# Substitutions in an antibody Fv against a HicB-like antitoxin

The starting design is an antibody Fv of 223 residues, and modelling cannot say with confidence where it sits on its target, a bacterial protein containing the HicB-like antitoxin domain of a toxin-antitoxin system. Every structure here is computed, and every binding outcome is a prediction from a modelled interface, not a measurement.

Target sequence: MHRYELIVFWSAEDAVFVVRVPELLGCMAHGSTPVEAVESAQTAIDLWLEAARAAGMAIPPAAGRPNVDFPELTAGSPATRS

Starting design: VH: QVQLQESGPGLVKPSETLSLTCTVSGFSVDDADNHWVRQAPGKGLEWLGVILYPGLPIYNTPFTSRLTISVDTSKNQFSLKLSSVTAADTAVYYCARNYHVTIAHWGQGTLVTVSS VL: EIVLTQSPDFQSVTPKEKVTITCRASQSIGKSLHWYQQKPDQSPKLLIKHASQLVSGIPSRFSGSGSGTDFTLTINSLEAEDAATYYCQQDYSYPYTFGQGTKLEIK

Predicted starting complex, target first:
């Protein structure tokens, strides 16, 4: 099980839940429910890491967040990549 | 509006490298995942690979040793190089990109023939 | 690799009839299945995304259903311009794959 941060949100344009993995640039997944999207994200992370290793890229560490540092959203998440 | 346009030689000799460029207009090449898909004459669609921003390529398994996909942000382009081509690589090549999470925008396609 | 198998490979149909095309995935892919239409000498055109969501601008006679491994594209009251080859495509995992295609012709 991966420890990367997952940002789950509803995409109004696609009418699905989207998961972004901010520590893994370009890694994302989607699903009809939040649970499905998060499950798909685990597969997406596995494949992202496999591709990165094959390309000789350094694997970003999963940093984690301190429990006391939950700032309010300052701006909307970036739109899905498009 | 988003437009994709493939360009490159239509004829490539066997054993040489097929090289194509996709020019993106209306949006930045960095705003989406950028894909290459091909279709041999009379056959179905075959996904070749994608390049994710900031430049992570993911290739379909049969092509991992021969295929290079790259991006040139300054020209708003992404490119395909396929080495050691044979007649089996004769196909219409499409560039495509996501609209949000799903591939939705396609170039018009360019036929590349591999022949001596 | 996730294999998508379409059925039938070819169908000759009469206008105004209901047409059903199926796509079976070799493993569960949730609803990460999309349908494309391709007319001769044209680029593929997205019809249905996420198994059942009709894309803006696509006629309402097109619909999609299914989840997991079994998916269906339905054309209610076929029109002459619907003669084309139809492909399913999955983006559940890399490599992305397409079904082999279903060609519809008008009788």
């Amino acid at each position: 099980m991966h420890r990367y941060e997952l940002i789950v949100f509803w995409s109004a344009e696609d009418a699905v839940f989207v998961v972004r993995v901010p520590e893994l640039l370009g890694c994302m997944a989607h699903g009809s429910t939040p649970v499905e999207a998060v499950e798909s994200a685990q597969t997406a992370i596995d494949l992202w890491l496999e591709a990165a290793r094959a390309a000789g890229m350094a694997i970003p560490p999963a940093a984690g967040r301190p429990n006391v540092d939950f700032p309010e959203l300052t701006a909307g998440s970036p739109a899905t990549r498009s | 509006q988003v437009q994709l346009q493939e360009s490159g030689p239509g004829l490539v000799k066997p054993s040489e490298t097929l090289s194509l460029t996709c020019t993106v207009s209306g949006f930045s090449v960095d705003d989406a995942d950028n894909h290459w898909v091909r279709q041999a004459p009379g056959k179905g669609l075959e996904w070749l690979g994608v390049i994710l921003y900031p430049g992570l390529p993911i290739y379909n398994t049969p092509f991992t040793s021969r295929l290079t996909i790259s991006v040139d942000t300054s020209k708003n382009q992404f490119s395909l190089k396929l080495s050691s081509v044979t007649a089996a690589d004769t196909a219409v090549y499409y560039c495509a990109r996501n609209y949000h999470v799903t591939i939705a925008h396609w170039g018009q396609g360019t036929l590349v023939t591999v022949s001596s | 690799e996730i294999v998508l198998t379409q059925s039938p490979d070819f169908q000759s149909v009469t206008p105004k009839e209901k047409v059903t095309i199926t796509c079976r995935a070799s493993q569960s892919i949730g609803k990460s299945l999309h349908w494309y239409q391709q007319k001769p000498d044209q680029s593929p055109k997205l019809l249905i995304k996420h198994a059942s969501q009709l894309v803006s601008g696509i006629p309402s006679r097109f619909s999609g259903s299914g989840s997991g491994t079994d998916f269906t594209l339905t054309i209610n009251s076929l029109e002459a311009e619907d003669a084309a080859t139809y492909y399913c495509q999955q983006d559940y995992s890399y490599p992305y794959t397409f079904g082999q295609g279903t060609k519809l012709e008008i009788k």

Binder residues are marked VH or VL and are numbered sequentially along each chain. Each variant is built on the best design so far and compared with it.

## VL Q53->V

What does VL Q53->V mean for binding to the target?

Result: Predicted binding is essentially unaltered. This CDR-L2 substitution trades a polar amide for a small, branched hydrocarbon. The Fv has no reliable placement with either, so there are no contacts to interpret. The starting design stays.

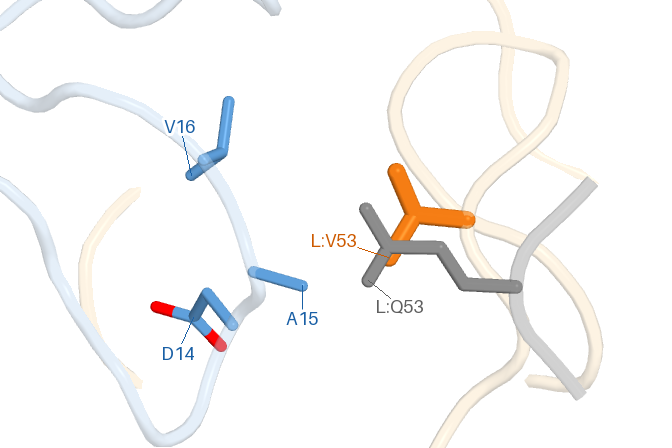
VL Q53->V near target D14, A15 and V16, with the old side chain in gray, the new one in orange and target residues in blue. Throughout, dashed lines are the polar contacts of just the one model drawn; the text goes by what most predictions agree on, which may be fewer bonds.

## VH P54->S / VH Y99->K / VL S32->A

Would you keep or drop the variant VH P54->S / VH Y99->K / VL S32->A?

Result: Keep it; predicted binding improves. The Fv now takes a defined position. In CDR-H2, VH S54 rests against target L25 and hydrogen-bonds to its backbone, which a proline side chain cannot do. VH K99 in CDR-H3 only grazes target D14, as VL A32 in CDR-L1 does target H30. Serine makes the clearest contact, but the gain cannot be assigned to one substitution. All three are carried forward.

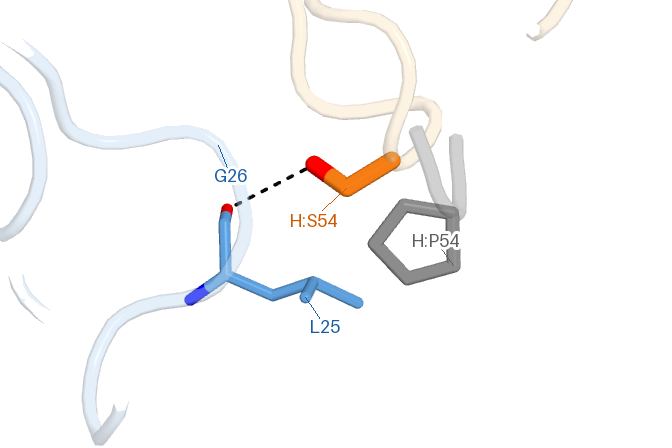
VH P54->S beside target L25 and G26.

## VH L52->K / VH Y53->T / VH T102->D

If the best design so far acquires VH L52->K / VH Y53->T / VH T102->D, which way does binding move?

Result: Downward, by prediction, so the variant is dropped. In CDR-H2, VH K52 keeps leucine's contact with target G26 and adds a hydrogen bond to its backbone, while VH T53 gives up tyrosine's bond and packing there. In CDR-H3, VH D102 puts a negative charge near target D14, which threonine only brushed. Elsewhere, VH H100 gains a hydrogen bond to target E13 and VH V101 leaves target H30. Charge repulsion and lost packing may both contribute.

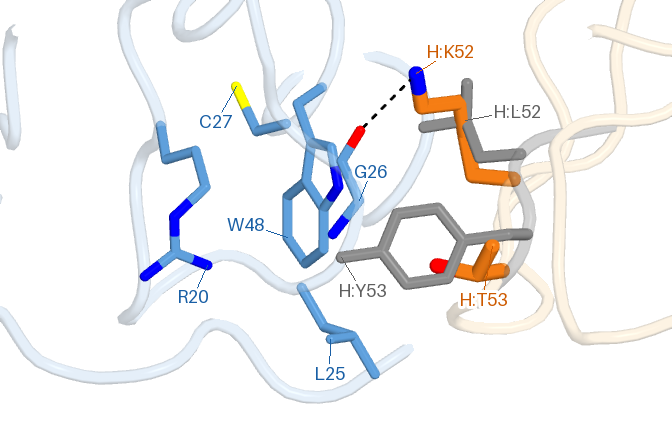
VH L52->K / VH Y53->T with target R20, L25, G26, C27 and W48.

## VL Y92->K

How would you sum up the effect of VL Y92->K?

Result: Greatly enhanced binding is predicted, and the substitution is carried forward. In CDR-L3, tyrosine lies against the helical target residue S40 and bonds to it through the binder's backbone. Lysine keeps the packing and makes the hydrogen bond with its side chain. Its charge may also suit nearby target E36 and E39, though no salt bridge appears. The contacts alone do not explain so large a gain.

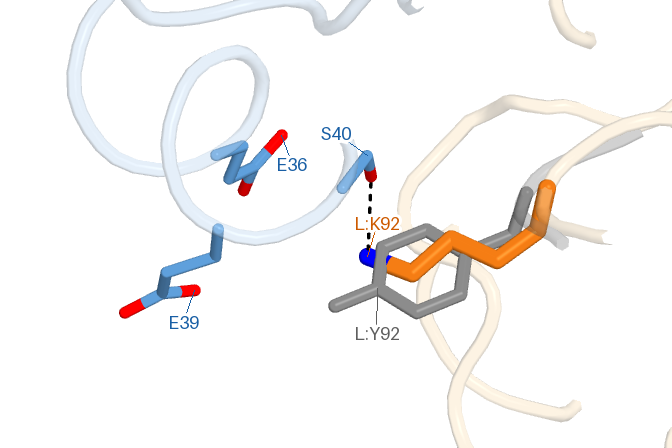
VL Y92->K with target E36, E39 and S40.

## VL H50->Y

Would you keep or drop VL H50->Y?

Result: Drop it; predicted binding suffers badly. Histidine in CDR-L2 sits against target D14, V16 and H30 and hydrogen-bonds to D14. Tyrosine touches the same residues without that bond, while VH H100 gains one to target E13. The larger ring may fit this spot poorly.

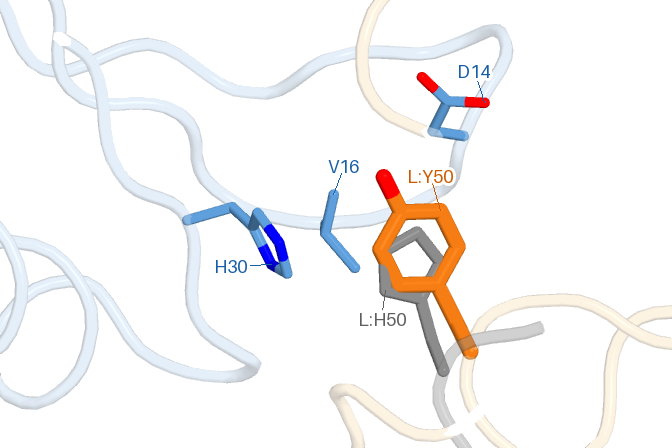
VL H50->Y among target D14, V16 and H30.

## VH S54->R / VH L56->E / VL S93->Y

Where does binding go with VH S54->R / VH L56->E / VL S93->Y?

Result: Steeply downward in the prediction, and the variant is discarded. The Fv can no longer be placed reliably. Beforehand, VH S54 bonds to the target L25 backbone, VH L56 in CDR-H2 nestles against target W48, A51 and A52, and VL S93 in CDR-L3 skims target T43. A carboxylate on that nonpolar patch is a plausible liability, as is extra bulk in place of either serine, but the effects cannot be separated.

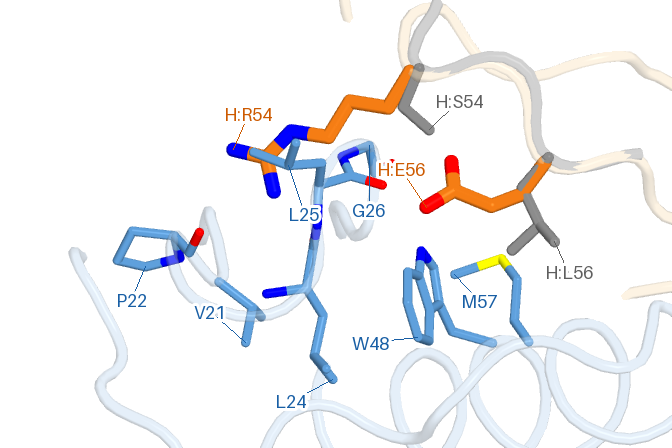
VH L56->E / VH S54->R laid onto the earlier design's pose, with target residues including L25, G26, W48 and M57.

## VH L56->F

What is the binding consequence of VH L56->F?

Result: Sharply reduced binding is predicted, so leucine stays. Phenylalanine still covers target W48, A51 and A52 and also reaches M57. However, VH V101 loses target M28, and VL H50 loses both its bond to target D14 and its packing against target H30. Hydrophobic character alone seems insufficient here, and shape probably matters too.

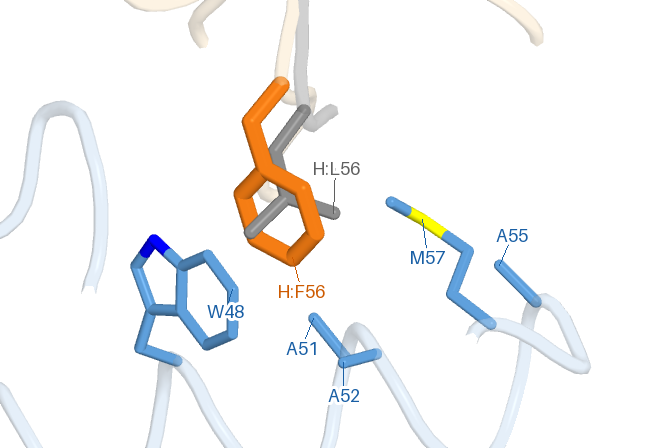
VH L56->F against target W48, A51, A52, A55 and M57.

## VH H100->G

Is VH H100->G one to keep or to drop?

Result: Keep it; modelled binding improves, making this the best design so far. Histidine in CDR-H3 leans on target E13, whereas glycine hardly touches E13 or D14. The neighbours gain: VH K99 forms a salt bridge with target E13, and the VH V101 backbone bonds to target D14. In exchange, target D14 loses its salt bridge to VL K49 and its bond and packing with VL H50. Small, flexible glycine may let the loop settle against this acidic pair.

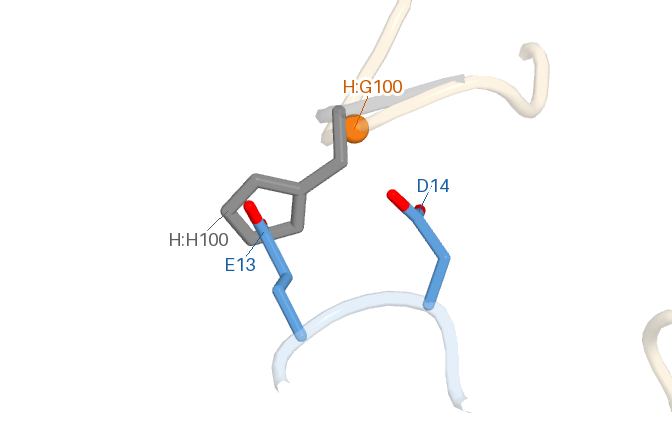
VH H100->G beside target E13 and D14.

## VH L52->H / VH S54->Q / VL S93->D

Suppose the design acquires VH L52->H / VH S54->Q / VL S93->D. Which way does binding move?

Result: Far downward, as computed, so none is retained. VH H52 contacts target G26 as leucine does. VH Q54 stays against target L25 but lacks serine's bond to the backbone, and VL D93 presses closer to target T43. VH Y53 also loses its packing against target G26, and VL H50 against target H30. Glutamine may be too long to reproduce the serine bond, though its share of the loss is unknown.

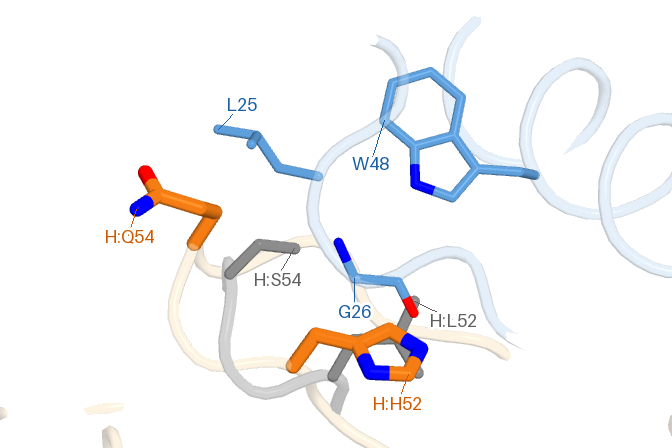
VH L52->H / VH S54->Q with target L25, G26 and W48.

## VH D33->G

What does VH D33->G do to binding?

Result: Reduced binding is predicted, and aspartate stays. This CDR-H1 side chain only brushes target M28, and glycine makes no lasting contact. VH L56 picks up target M57, but the salt bridge between VH K99 and target E13 disappears. The aspartate may work indirectly, by helping to position CDR-H3.

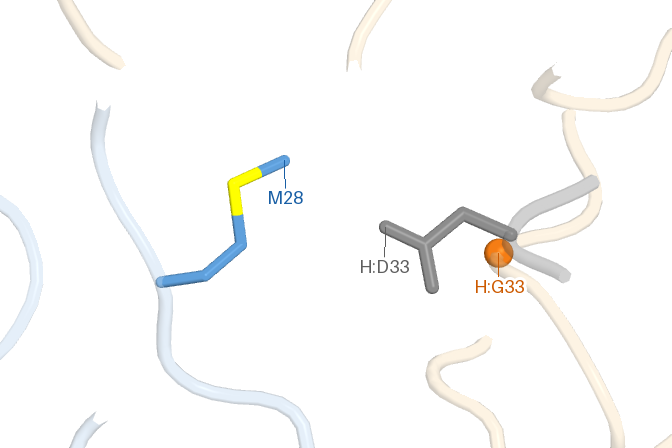
VH D33->G near target M28.

## VH Y53->N

Would you keep or drop VH Y53->N?

Result: Either way; predicted binding hardly shifts, and tyrosine remains. In the best design so far, VH Y53 hydrogen-bonds to target R20 and lies against target G26. Asparagine keeps only a faint touch on G26, which suggests that those contacts contribute little on balance.

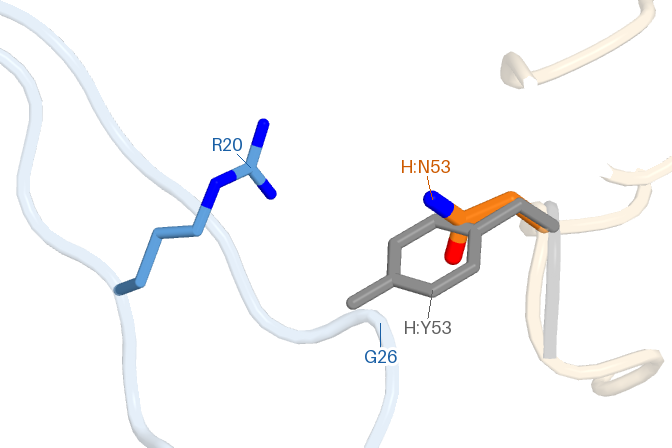
VH Y53->N with target R20 and G26.

## VH V101->K

In which direction would VH V101->K move binding?

Result: Downward, the model suggests, so valine stays. Both residues bond to target D14 through their backbone and touch target D14 and H30, but lysine contacts target V18 in place of M28. VL K49 and VL H50 recover their interactions with target D14, while VL H50 leaves target H30. A compact nonpolar side chain probably suits the strand surface at target M28 and H30 better than a long, charged one.

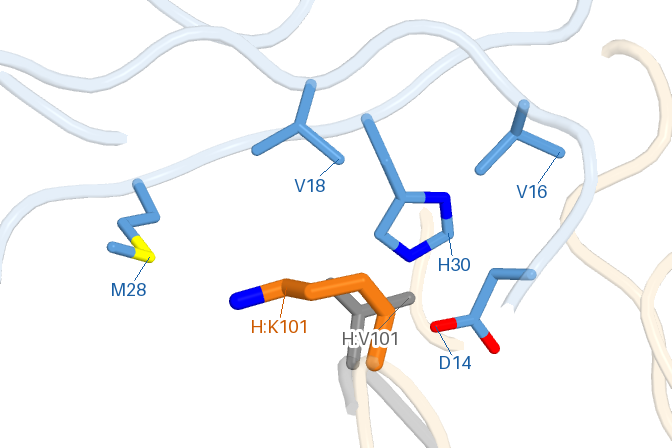
VH V101->K among target D14, V16, V18, M28 and H30.

## VL Y94->F

How does VL Y94->F affect binding?

Result: Computed binding is about the same, and tyrosine is retained. Either ring in CDR-L3 rests on L47 in the target's helix. Since phenylalanine lacks only the hydroxyl, that group appears dispensable at this nonpolar contact.

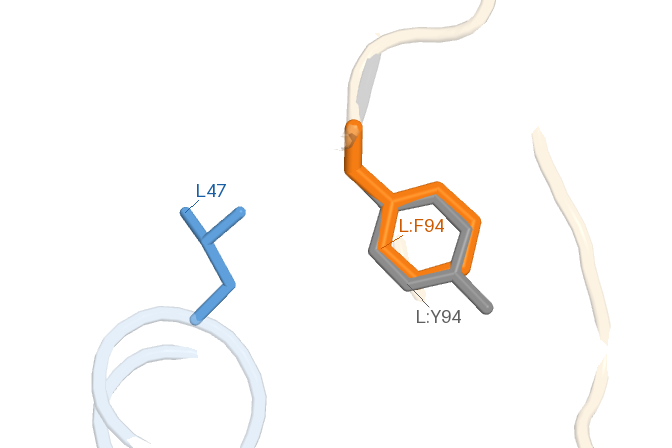
VL Y94->F against target L47.

## VL K49->R

Should VL K49->R be kept or dropped?

Result: Either would do; predicted binding holds level, and lysine stays. Both side chains at this framework position hydrogen-bond to the target E13 backbone. Arginine adds packing against target D14, while VL Q53 loses its bond to that residue's backbone. The gain and loss may offset each other.

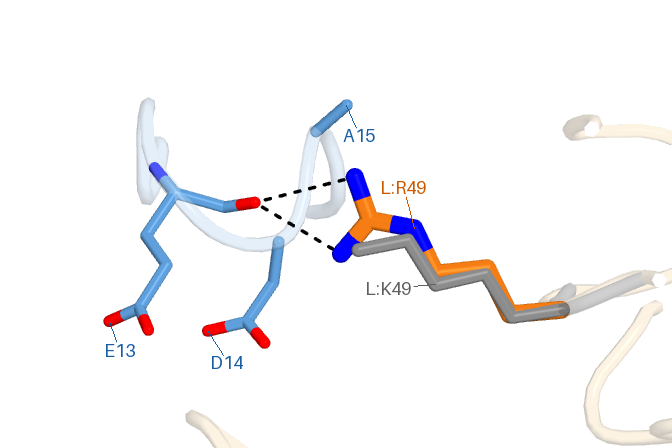
VL K49->R with target E13, D14 and A15.

## VH Y53->R / VH L56->I / VH V101->A

If VH Y53->R / VH L56->I / VH V101->A arrive together, where does binding head?

Result: Sharply downward, by prediction, and the variant is set aside. No dependable placement remains, so new contacts cannot be read. The substitutions affect three areas at once: VH Y53 at target R20 and G26, VH L56 at target W48, A51 and A52, and VH V101 at target D14, M28 and H30. Isoleucine's different branching, alanine's smaller surface and arginine's charge could each play a part.

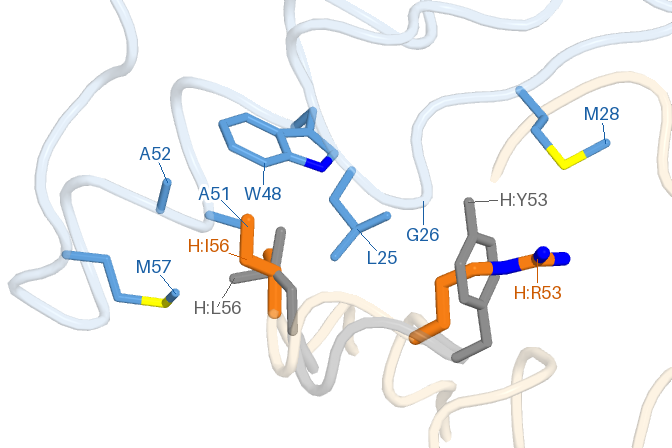
VH L56->I / VH Y53->R with target residues including G26, W48, A51 and A52.

## VL S52->N / VL K92->Y / VL S93->T

What is the net effect of VL S52->N / VL K92->Y / VL S93->T?

Result: Binding is predicted to be roughly unaltered, so the design stays as it is. VL position 52 in CDR-L2 has no persistent target contact in either form. VL Y92 loses lysine's bond to target S40 and only grazes it. VL T93 skims target L47 as well as T43, and VL K31 leaves target S32.

Given the earlier gain from lysine, this is surprising, and the contacts do not resolve it. The accompanying substitutions may compensate, or lysine may matter less once VH G100 is present.

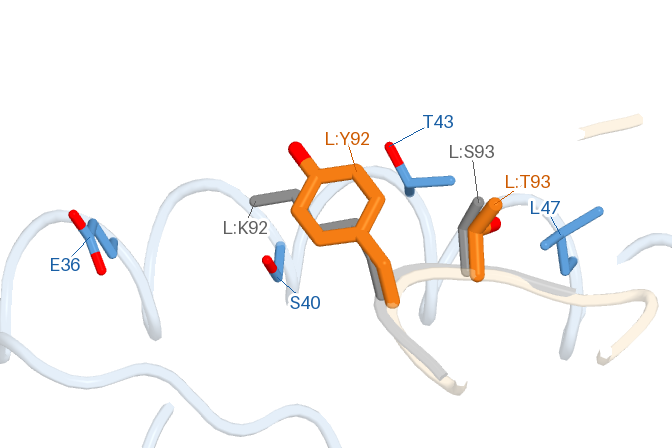
VL K92->Y / VL S93->T along target E36, S40, T43 and L47.

## VH G100->H / VL K49->Y / VL S93->L

Would you keep or drop VH G100->H / VL K49->Y / VL S93->L?

Result: Drop it; modelled binding suffers greatly. VH H100 packs against target E13 and D14 and bonds to E13, where glycine scarcely reaches. VL Y49 keeps the bond to the target E13 backbone and adds contact with D14, and VL L93 settles onto target T43. VH L56 gains target M57, and VL H50 gains packing and a backbone bond at target D14.

Against these gains, VH K99 loses its salt bridge to target E13, VL H50 leaves target H30, and VL Q53 loses its bond to the target D14 backbone. This fits the idea that histidine hinders the salt bridge, although it is not tested alone here.

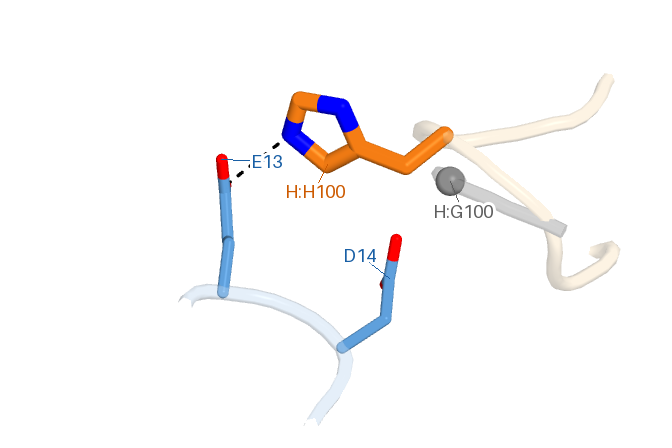
VH G100->H beside target E13 and D14.

## VH L56->F with VH G100 in place

Now that the design carries VH G100, which way does VH L56->F move binding?

Result: Far downward again in the prediction, so leucine stays. Phenylalanine once more adds target M57 to the contacts with W48, A51 and A52, this time with no losses elsewhere. The contacts do not explain the drop, but its recurrence suggests that the ring itself fits poorly.

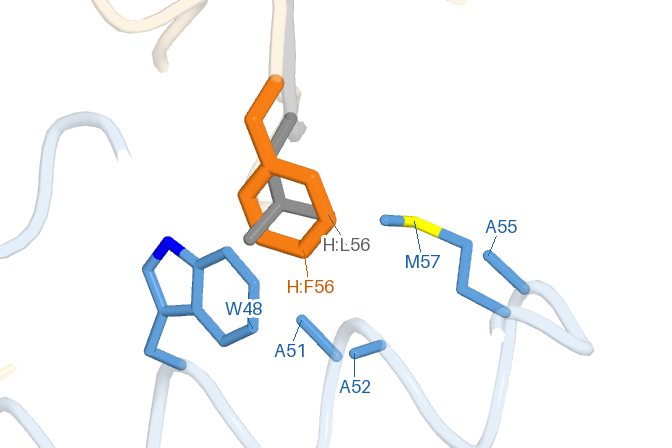
VH L56->F with target W48, A51, A52, A55 and M57.

## The best design and what the target wants

The best design overall is the start with VH P54->S / VH Y99->K / VH H100->G / VL S32->A / VL Y92->K. It is predicted to bind far better than the start, and its interface is modelled with confidence.

Final design: VH: QVQLQESGPGLVKPSETLSLTCTVSGFSVDDADNHWVRQAPGKGLEWLGVILYSGLPIYNTPFTSRLTISVDTSKNQFSLKLSSVTAADTAVYYCARNKGVTIAHWGQGTLVTVSS VL: EIVLTQSPDFQSVTPKEKVTITCRASQSIGKALHWYQQKPDQSPKLLIKHASQLVSGIPSRFSGSGSGTDFTLTINSLEAEDAATYYCQQDKSYPYTFGQGTKLEIK

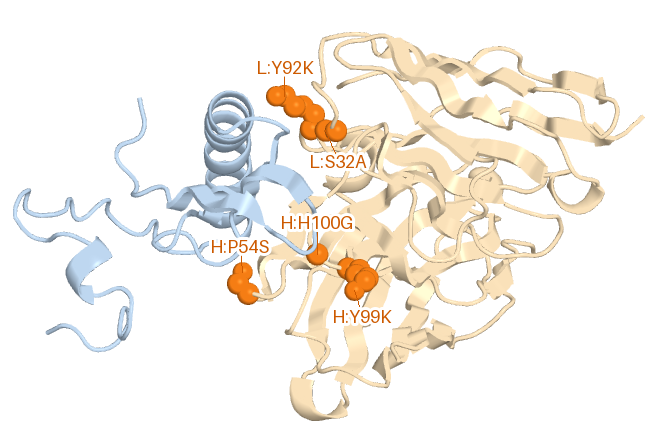
The whole final complex, with the target in pale blue, the binder in pale orange and side chains that differ from the start as orange spheres.

At the target's acidic loop, E13 and D14, the predictions favor lysine at VH 99 for a salt bridge, glycine at VH 100, and valine at VH 101, which bonds to D14 through its backbone while covering target M28 and H30. VH D33 may support this arrangement. VL K49 and VL Q53 bond to the target backbone from E13 to A15. On the adjoining strands, histidine is preferred to tyrosine at VL 50, against target V16 and H30, and the untested VL D91 bonds to target H30.

In CDR-H2, the predictions favor leucine at VH 56 against target W48, A51 and A52. They also favor a small hydrogen-bonding serine at VH 54 for the target L25 backbone and leucine at VH 52 beside target G26, though that evidence comes from combined substitutions. In CDR-L3, lysine at VL 92 suits target S40, with a benefit that seems to depend on context, and either tyrosine or phenylalanine at VL 94 serves against target L47. VH 53 tolerates asparagine, and VL 49 tolerates arginine.

The predictions disfavor larger rings at VH 56 and VL 50, lysine at VH 101, glycine at VH 33 and, less certainly, acidic side chains facing target D14 or the W48 patch. Extra contacts alone are a poor guide, since several variants add them and are still predicted to bind less well.